The starting design is a 66-residue minibinder that lays an extended stretch of chain along the bacterial small ribosomal subunit protein uS11, with a helix resting alongside.

Target sequence: MKTHGKKQQKVEVDIIGIAHINSSFNNIIITLTNKKGEVICSCSAGEIGFKGSKKNTPYAAQITAEKVAEKGFNAGLRKVDVIIKGCGIGRESAIRSLNKVISVVSLTDRTPLPHNGCRPPKRRRA

Starting binder: GGGPRQLELTMRIPESEMERAYREAEEEGVDPKDARQELFDSRLREFEAERERLIRAAAEEAAAQQ

Predicted starting complex, target first:
Amino acid sequence: MKTHGKKQQKVEVDIIGIAHINSSFNNIIITLTNKKGEVICSCSAGEIGFKGSKKNTPYAAQITAEKVAEKGFNAGLRKVDVIIKGCGIGRESAIRSLNKVISVVSLTDRTPLPHNGCRPPKRRRA
Amino acid sequence: GGGPRQLELTMRIPESEMERAYREAEEEGVDPKDARQELFDSRLREFEAERERLIRAAAEEAAAQQ
């Protein structure tokens, strides 16, 4: 009885994928996925070698975006829908740099709202 | 119960507008790639401005409910 345990997963790469930009006050992380959400490649400012406070700069974001876009392009990506989460600086620089290599088809911001109080309080908090 | 809110702002980048900017730049003798990128940058700035407005409004609304 044999079931070949396979070790490698191969991610399908189409012409169109999704770019996830997660920007915080400490770092920026850019991940390219296929339409199914499977990660093709990813890059962060820290991974590139920026240190300390320099990771949270527009320049770090630019370089991070350029590197991940090159990886995605080499893997077959040509167009992306961009999904943005977070309030960090540098997201604009990242998007602009990404567009120079892989065409941005749409921009969607899905940043969680800080406090969603749409319903009445359930308990007292005094 | 109820689901938390998140910002949902979408802007599409119409390929026809980018192509038009490219062709108009060719007619004017301007670098077409630069013109196309400049249009994208303008749209990106509009997107970011609207995003900031929505985030600010949501934060003010949340603070008022505390």

Binder residues 5 to 13 form backbone hydrogen bonds along the target's V105 to L113. The binder's second helix sets F40, L44 and F47 against a patch around the target's I95 and L107, with charged residues at the rim. All structures and binding outcomes here are computed, and none has been measured. Substitutions always refer to the binder, and each mutant is made from and compared with the current lead.

## Position 40

What verdict would you give F40L? Favourable: predicted binding goes up. Leucine keeps phenylalanine's packing on the target's I95 and N99 but loses V104, while binder R36 gains hydrogen bonds to N99. The smaller, still hydrophobic side chain may let the helix settle better. This mutant becomes the current lead.

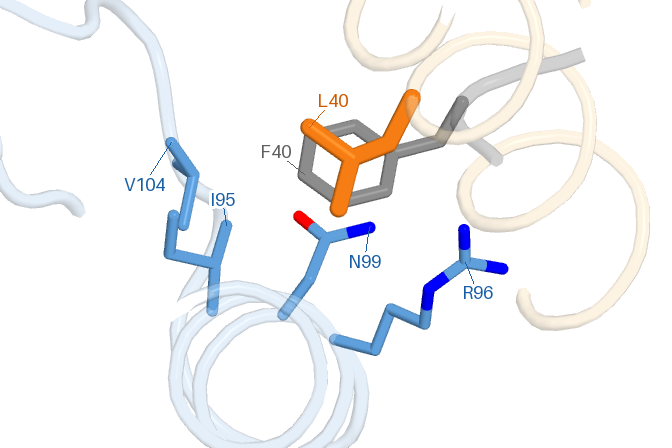
F40L beside target I95, R96, N99 and V104, with the old side chain gray, the new one orange and target residues blue. The close-ups each come from a single predicted structure, whose polar contacts are dashed; some don't hold up in repeat predictions, and the text doesn't count them.

## Position 4

Does P4M improve predicted binding? No, it's roughly neutral. Proline has no lasting contact in this loop, and methionine only grazes the target's L113, apparently too little to matter. The lead stays.

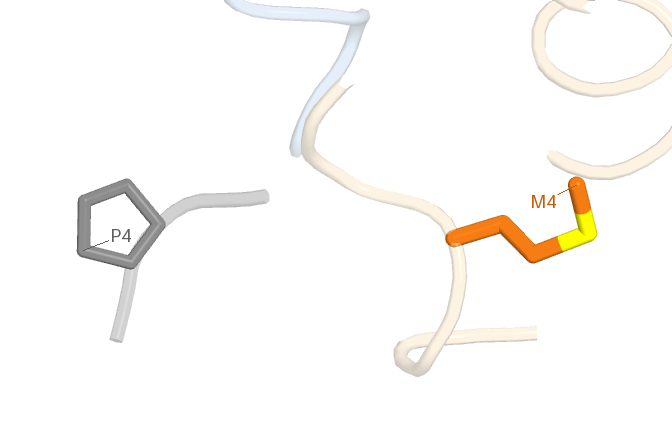
P4M, with the old binder laid onto the new pose and no target residue close enough to draw.

## Positions 40 and 41

Would L40A with D41F make the binder better? Probably not; it looks far worse, with no reliable docked arrangement. Alanine removes most of the side chain that packed on the target's I95 and N99, and phenylalanine cannot replace the salt bridge to its R96. Either could be responsible.

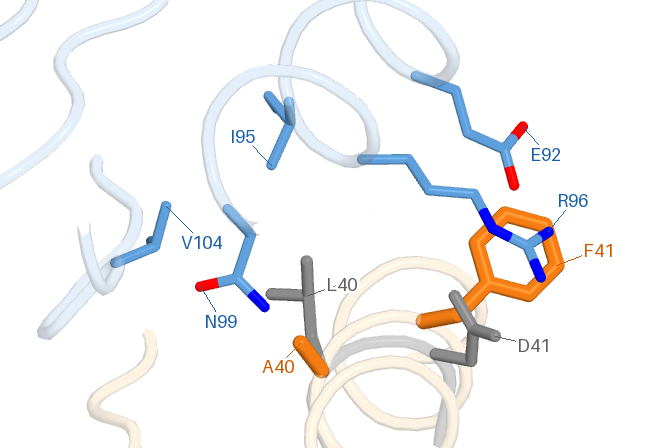
L40A and D41F with target E92, I95, R96, N99 and V104.

## Positions 11, 15 and 40

How do M11F, E15W and L40Q fare together? Predicted binding drops sharply, and the binder's placement becomes uncertain. The set adds bulk where M11 met the target's L107, removes the charge paired with its K79, and makes position 40 polar. The blame cannot be divided.

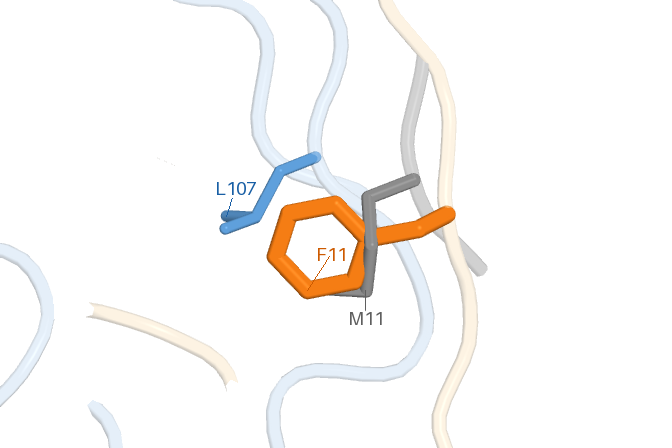
M11F beside target L107.

## Positions 18, 41 and 48

Do M18A, D41Q and E48D improve binding? No, they are predicted to weaken it. A18 loses a faint touch on the target's S103 and V104. Q41 trades the salt bridge with target R96 for hydrogen bonds to E92 and R96, while D48 still pairs with R91 but stops packing on E92. Losing the R96 charge pair is one plausible cost.

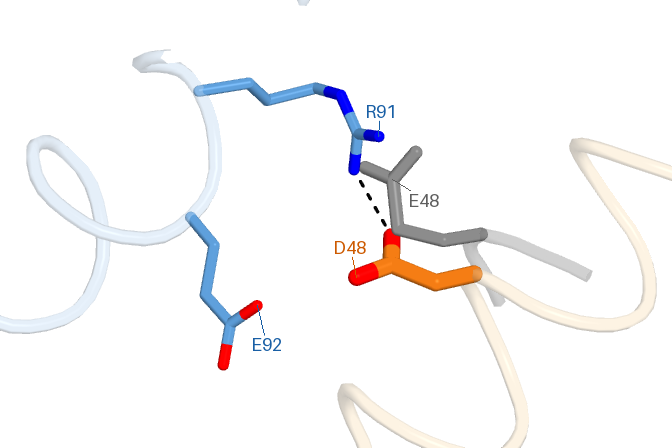
E48D beside target R91 and E92.

## Positions 8 and 48

Would E8N with E48T make the binder better? Probably, yes, according to the prediction. Position 8 makes only glancing contact before and after. E48 paired with the target's R91 but sat against its like-charged E92, whereas threonine gives up the salt bridge and hydrogen-bonds to E92. Relief of that repulsion may help, though neither substitution is tested alone. Both join the lead.

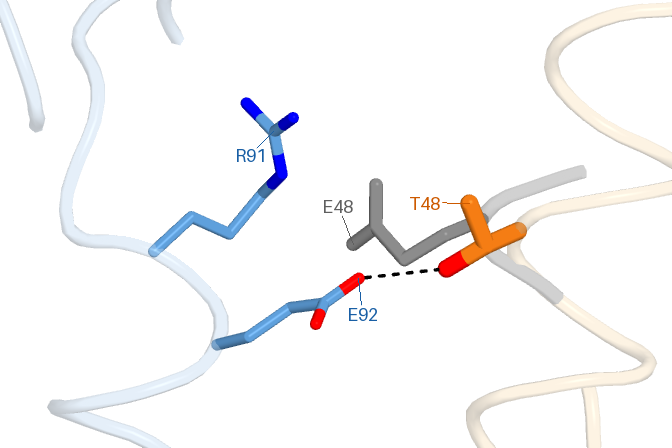
E48T beside target R91 and E92.

## Positions 2, 4 and 33

What verdict would you give G2P, P4M and K33L? Favourable: computed binding rises. Position 2 stays out of contact, but M4 now rests on the target's P112. L33 packs against target K100, which the like-charged lysine only brushed. Since P4M alone was neutral earlier, K33L is a tempting explanation, but an unproven one. All three are carried forward.

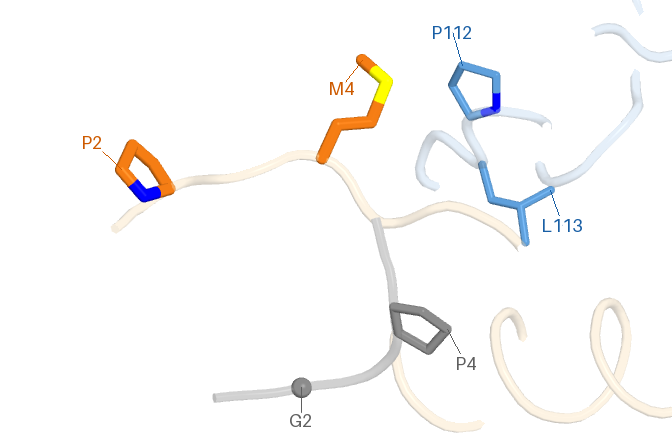
P4M and G2P near target P112 and L113, with the old binder laid onto the new pose.

## Position 51

Does R51E improve binding? No, it makes predicted binding worse. Arginine forms a salt bridge with the target's D109 and packs on R91 despite their shared charge. Glutamate reverses this, pairing with R91 and placing its negative charge against D109. Complementing D109 seems to matter more, and R51 stays.

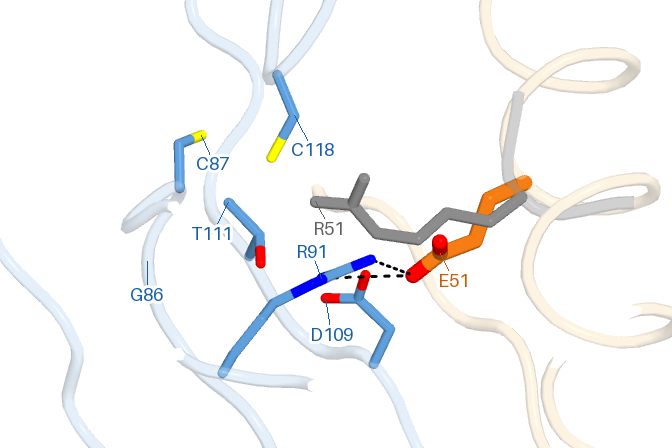
R51E among target residues including R91, D109 and T111.

## Positions 6, 9 and 48

Would Q6L, L9H and T48K make the binder better? Probably not; the modelled result is far worse. L6 shifts to the target's P112, losing glutamine's packing on R110 and hydrogen bond to its backbone. H9 keeps the backbone bond to target D109. K48 gains a salt bridge with target E92, yet binder L44 and R51 lose packing nearby. A new charge pair is evidently no guarantee.

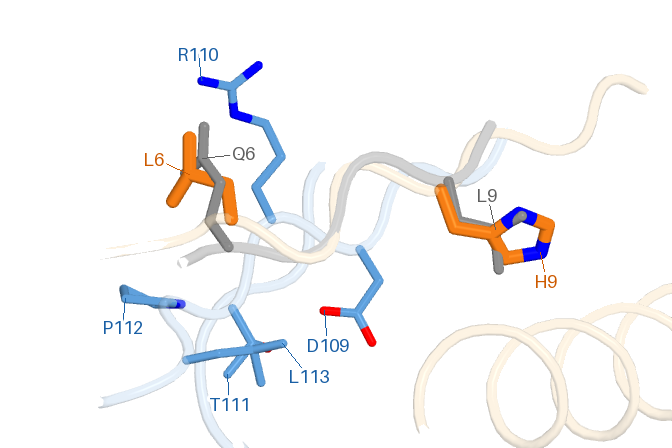
Q6L and L9H along target D109 to L113.

## Position 44

What is the verdict on L44P? Strongly unfavourable: predicted binding falls and no dependable pose emerges. Leucine lay against the target's E92 and R96. Proline is shorter and lacks the backbone NH a helix needs, so it probably distorts the binding helix.

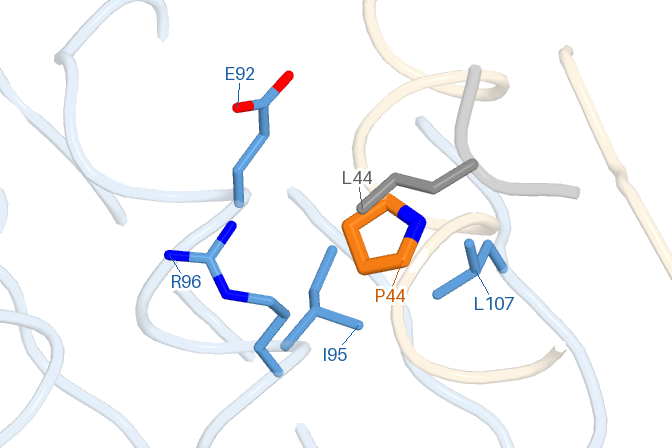
L44P facing target E92, I95, R96 and L107.

## Positions 12 and 31

Do R12P and D31S improve predicted binding? No, they're roughly neutral and are not kept. P12 loses arginine's salt bridge to the target's D81 and most of its packing on S106, while position 31 stays off the interface. Binder I13 gains packing on target V104 and V105, which may compensate.

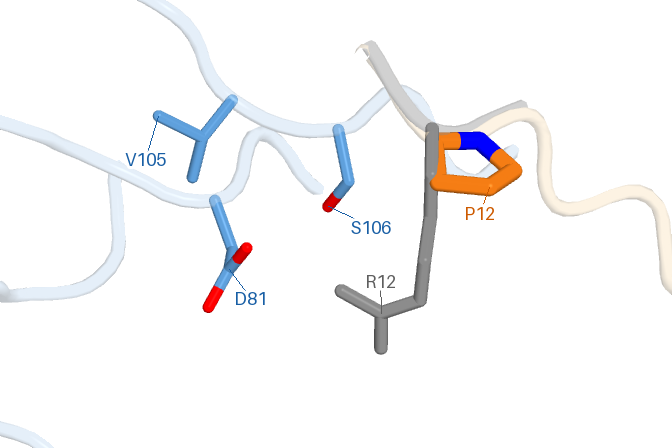
R12P near target D81, V105 and S106.

## Position 32

Would P32R make the binder better? Probably not; predicted binding looks unchanged. Neither side chain holds a contact with the target, so the added charge has no obvious partner.

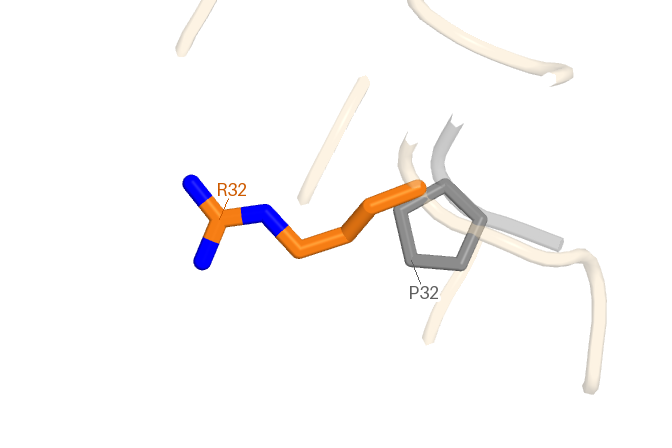
P32R, with no target residue close enough to draw.

## Positions 7, 15 and 47

What verdict would you give L7I, E15D and F47Y? Neutral: computed binding is flat. I7 keeps leucine's contacts with the target's D109, T111 and L113, and D15 still reaches K79. Y47 loses target I84 but hydrogen-bonds to D109. These conservative swaps preserve most of the chemistry, and the lead stays.

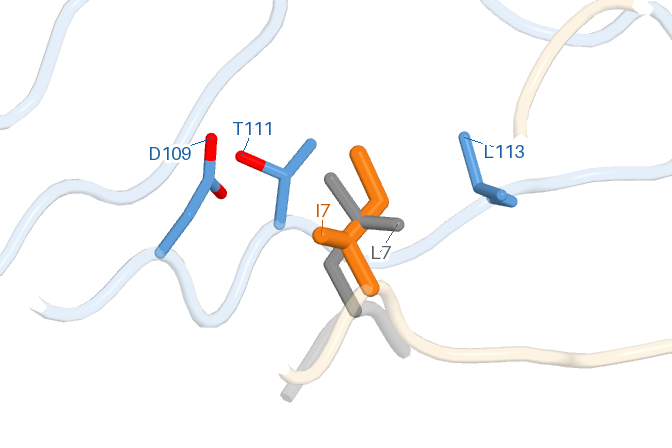
L7I against target D109, T111 and L113.

## Positions 6, 40 and 47

Do Q6M, L40S and F47L improve binding? No, they are predicted to make it far worse. M6 leaves the target's R110 for P112, and L47 no longer reaches I84. In the current lead, L40 packs on target I95, R96, N99 and V104, a patch that small, polar serine only skims. Thinner hydrophobic packing is a likely contributor.

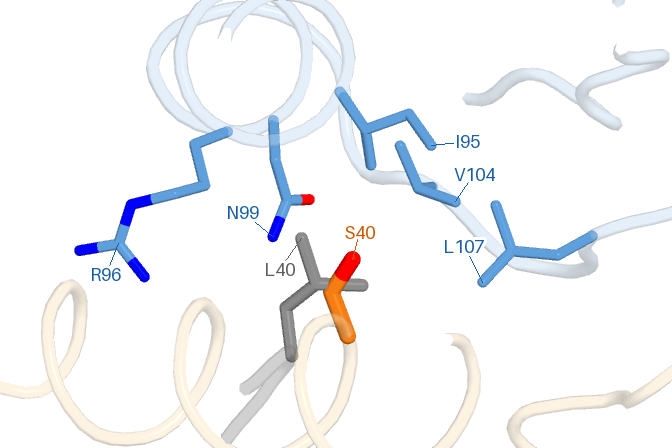
L40S over target I95, R96, N99, V104 and L107.

## Position 44 again

Would L44K make the binder better? Probably not; it looks worse in the model. Lysine gains a salt bridge with the target's E92 and touches L107, but loses packing on R96, as does binder L40. A positive charge may sit poorly between that arginine and the hydrophobic patch.

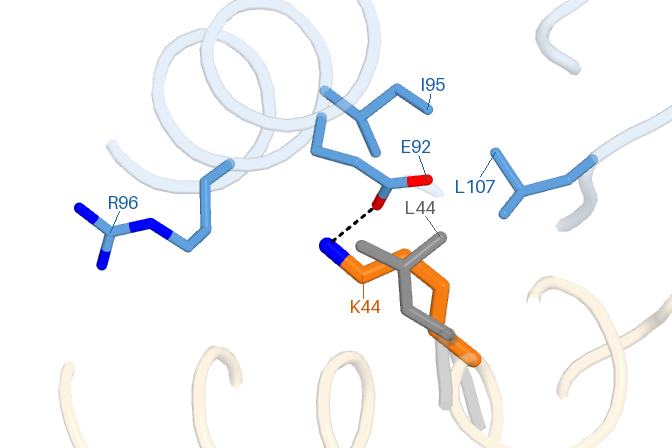
L44K facing target E92, I95, R96 and L107.

## Positions 5 and 26

How do R5A and E26R fare? Predicted binding is flat, and neither is kept. Position 5 holds the target's L113 through a backbone hydrogen bond, which alanine makes too. Position 26 stays away from the target with either charge.

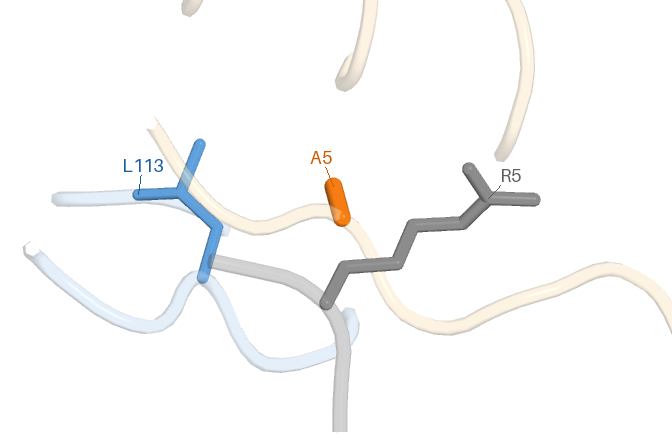
R5A beside target L113.

## Position 5

Does R5P improve predicted binding? No, it's roughly neutral. The backbone bond to the target's L113 survives even with proline, which suggests that the binder contributes its carbonyl here and the side chain matters little.

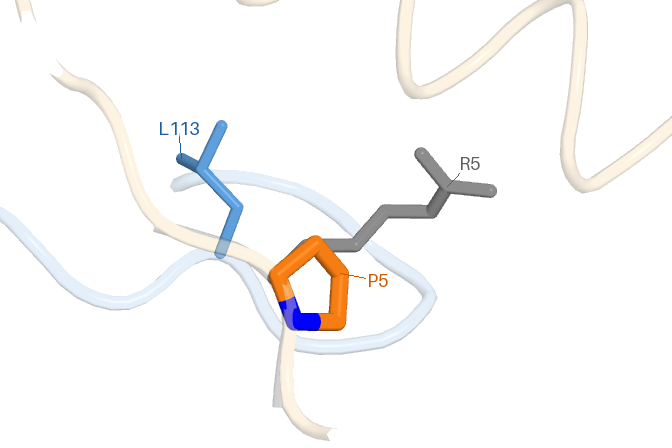
R5P beside target L113.

## Positions 5, 40 and 47

Would R5K, L40I and F47W make the binder better? Probably not; predicted binding is worse. K5 keeps the backbone bond, and W47 meets the same target residues as phenylalanine: I84, L107 and D109. I40 loses target R96. Isoleucine's branching or tryptophan's bulk may fit less well, but the contacts do not settle it.

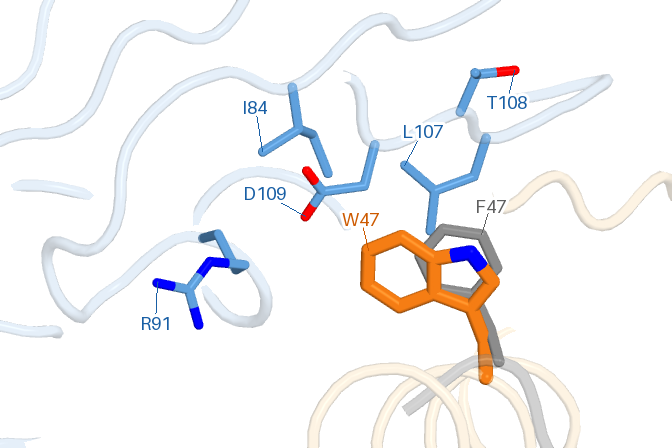
W47, from F47W, among target I84, R91, L107, T108 and D109.

## Positions 37 and 41

What verdict would you give Q37T with D41W? Unfavourable: predicted binding goes down. Q37 hydrogen-bonds to the target's N99 and the backbone of R96, whereas the shorter threonine only just reaches N99. W41 packs on R96 but forfeits the salt bridge. Added bulk apparently fails to replace these polar links.

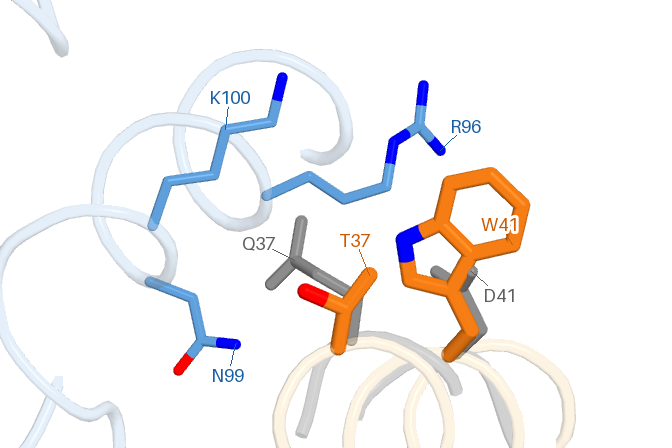
Q37T and D41W near target R96, N99 and K100.

## What this target wants

The overall best design carries G2P, P4M, E8N, K33L, F40L and E48T. It is predicted to bind far better than the start, with a confidently modelled interface.

Final binder: GPGMRQLNLTMRIPESEMERAYREAEEEGVDPLDARQELLDSRLREFTAERERLIRAAAEEAAAQQ

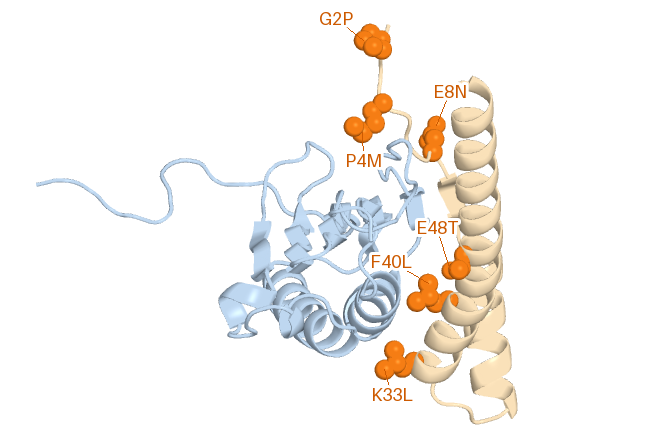
The final complex, with the target pale blue, the binder pale orange and side chains that differ from the start as orange spheres.

The predictions favor a binder whose residues 5 to 13 pair with the target's backbone, with little side-chain preference at position 5. On the helix, they favor hydrophobic packing: leucine at 40 against the target's I95 and N99, leucine at 44 against E92 and R96, and phenylalanine or tyrosine at 47 over L107.

At the rim, they favor binder R51 paired with target D109. With less certainty, since these positions changed only in combinations, they favor Q6 at target R110, Q37 at N99, D41 at R96, a neutral threonine at 48 beside E92, and leucine at 33 on K100. They argue against proline or lysine at 44, glutamate at 51 and, judging from combined mutants, small or polar residues at 40.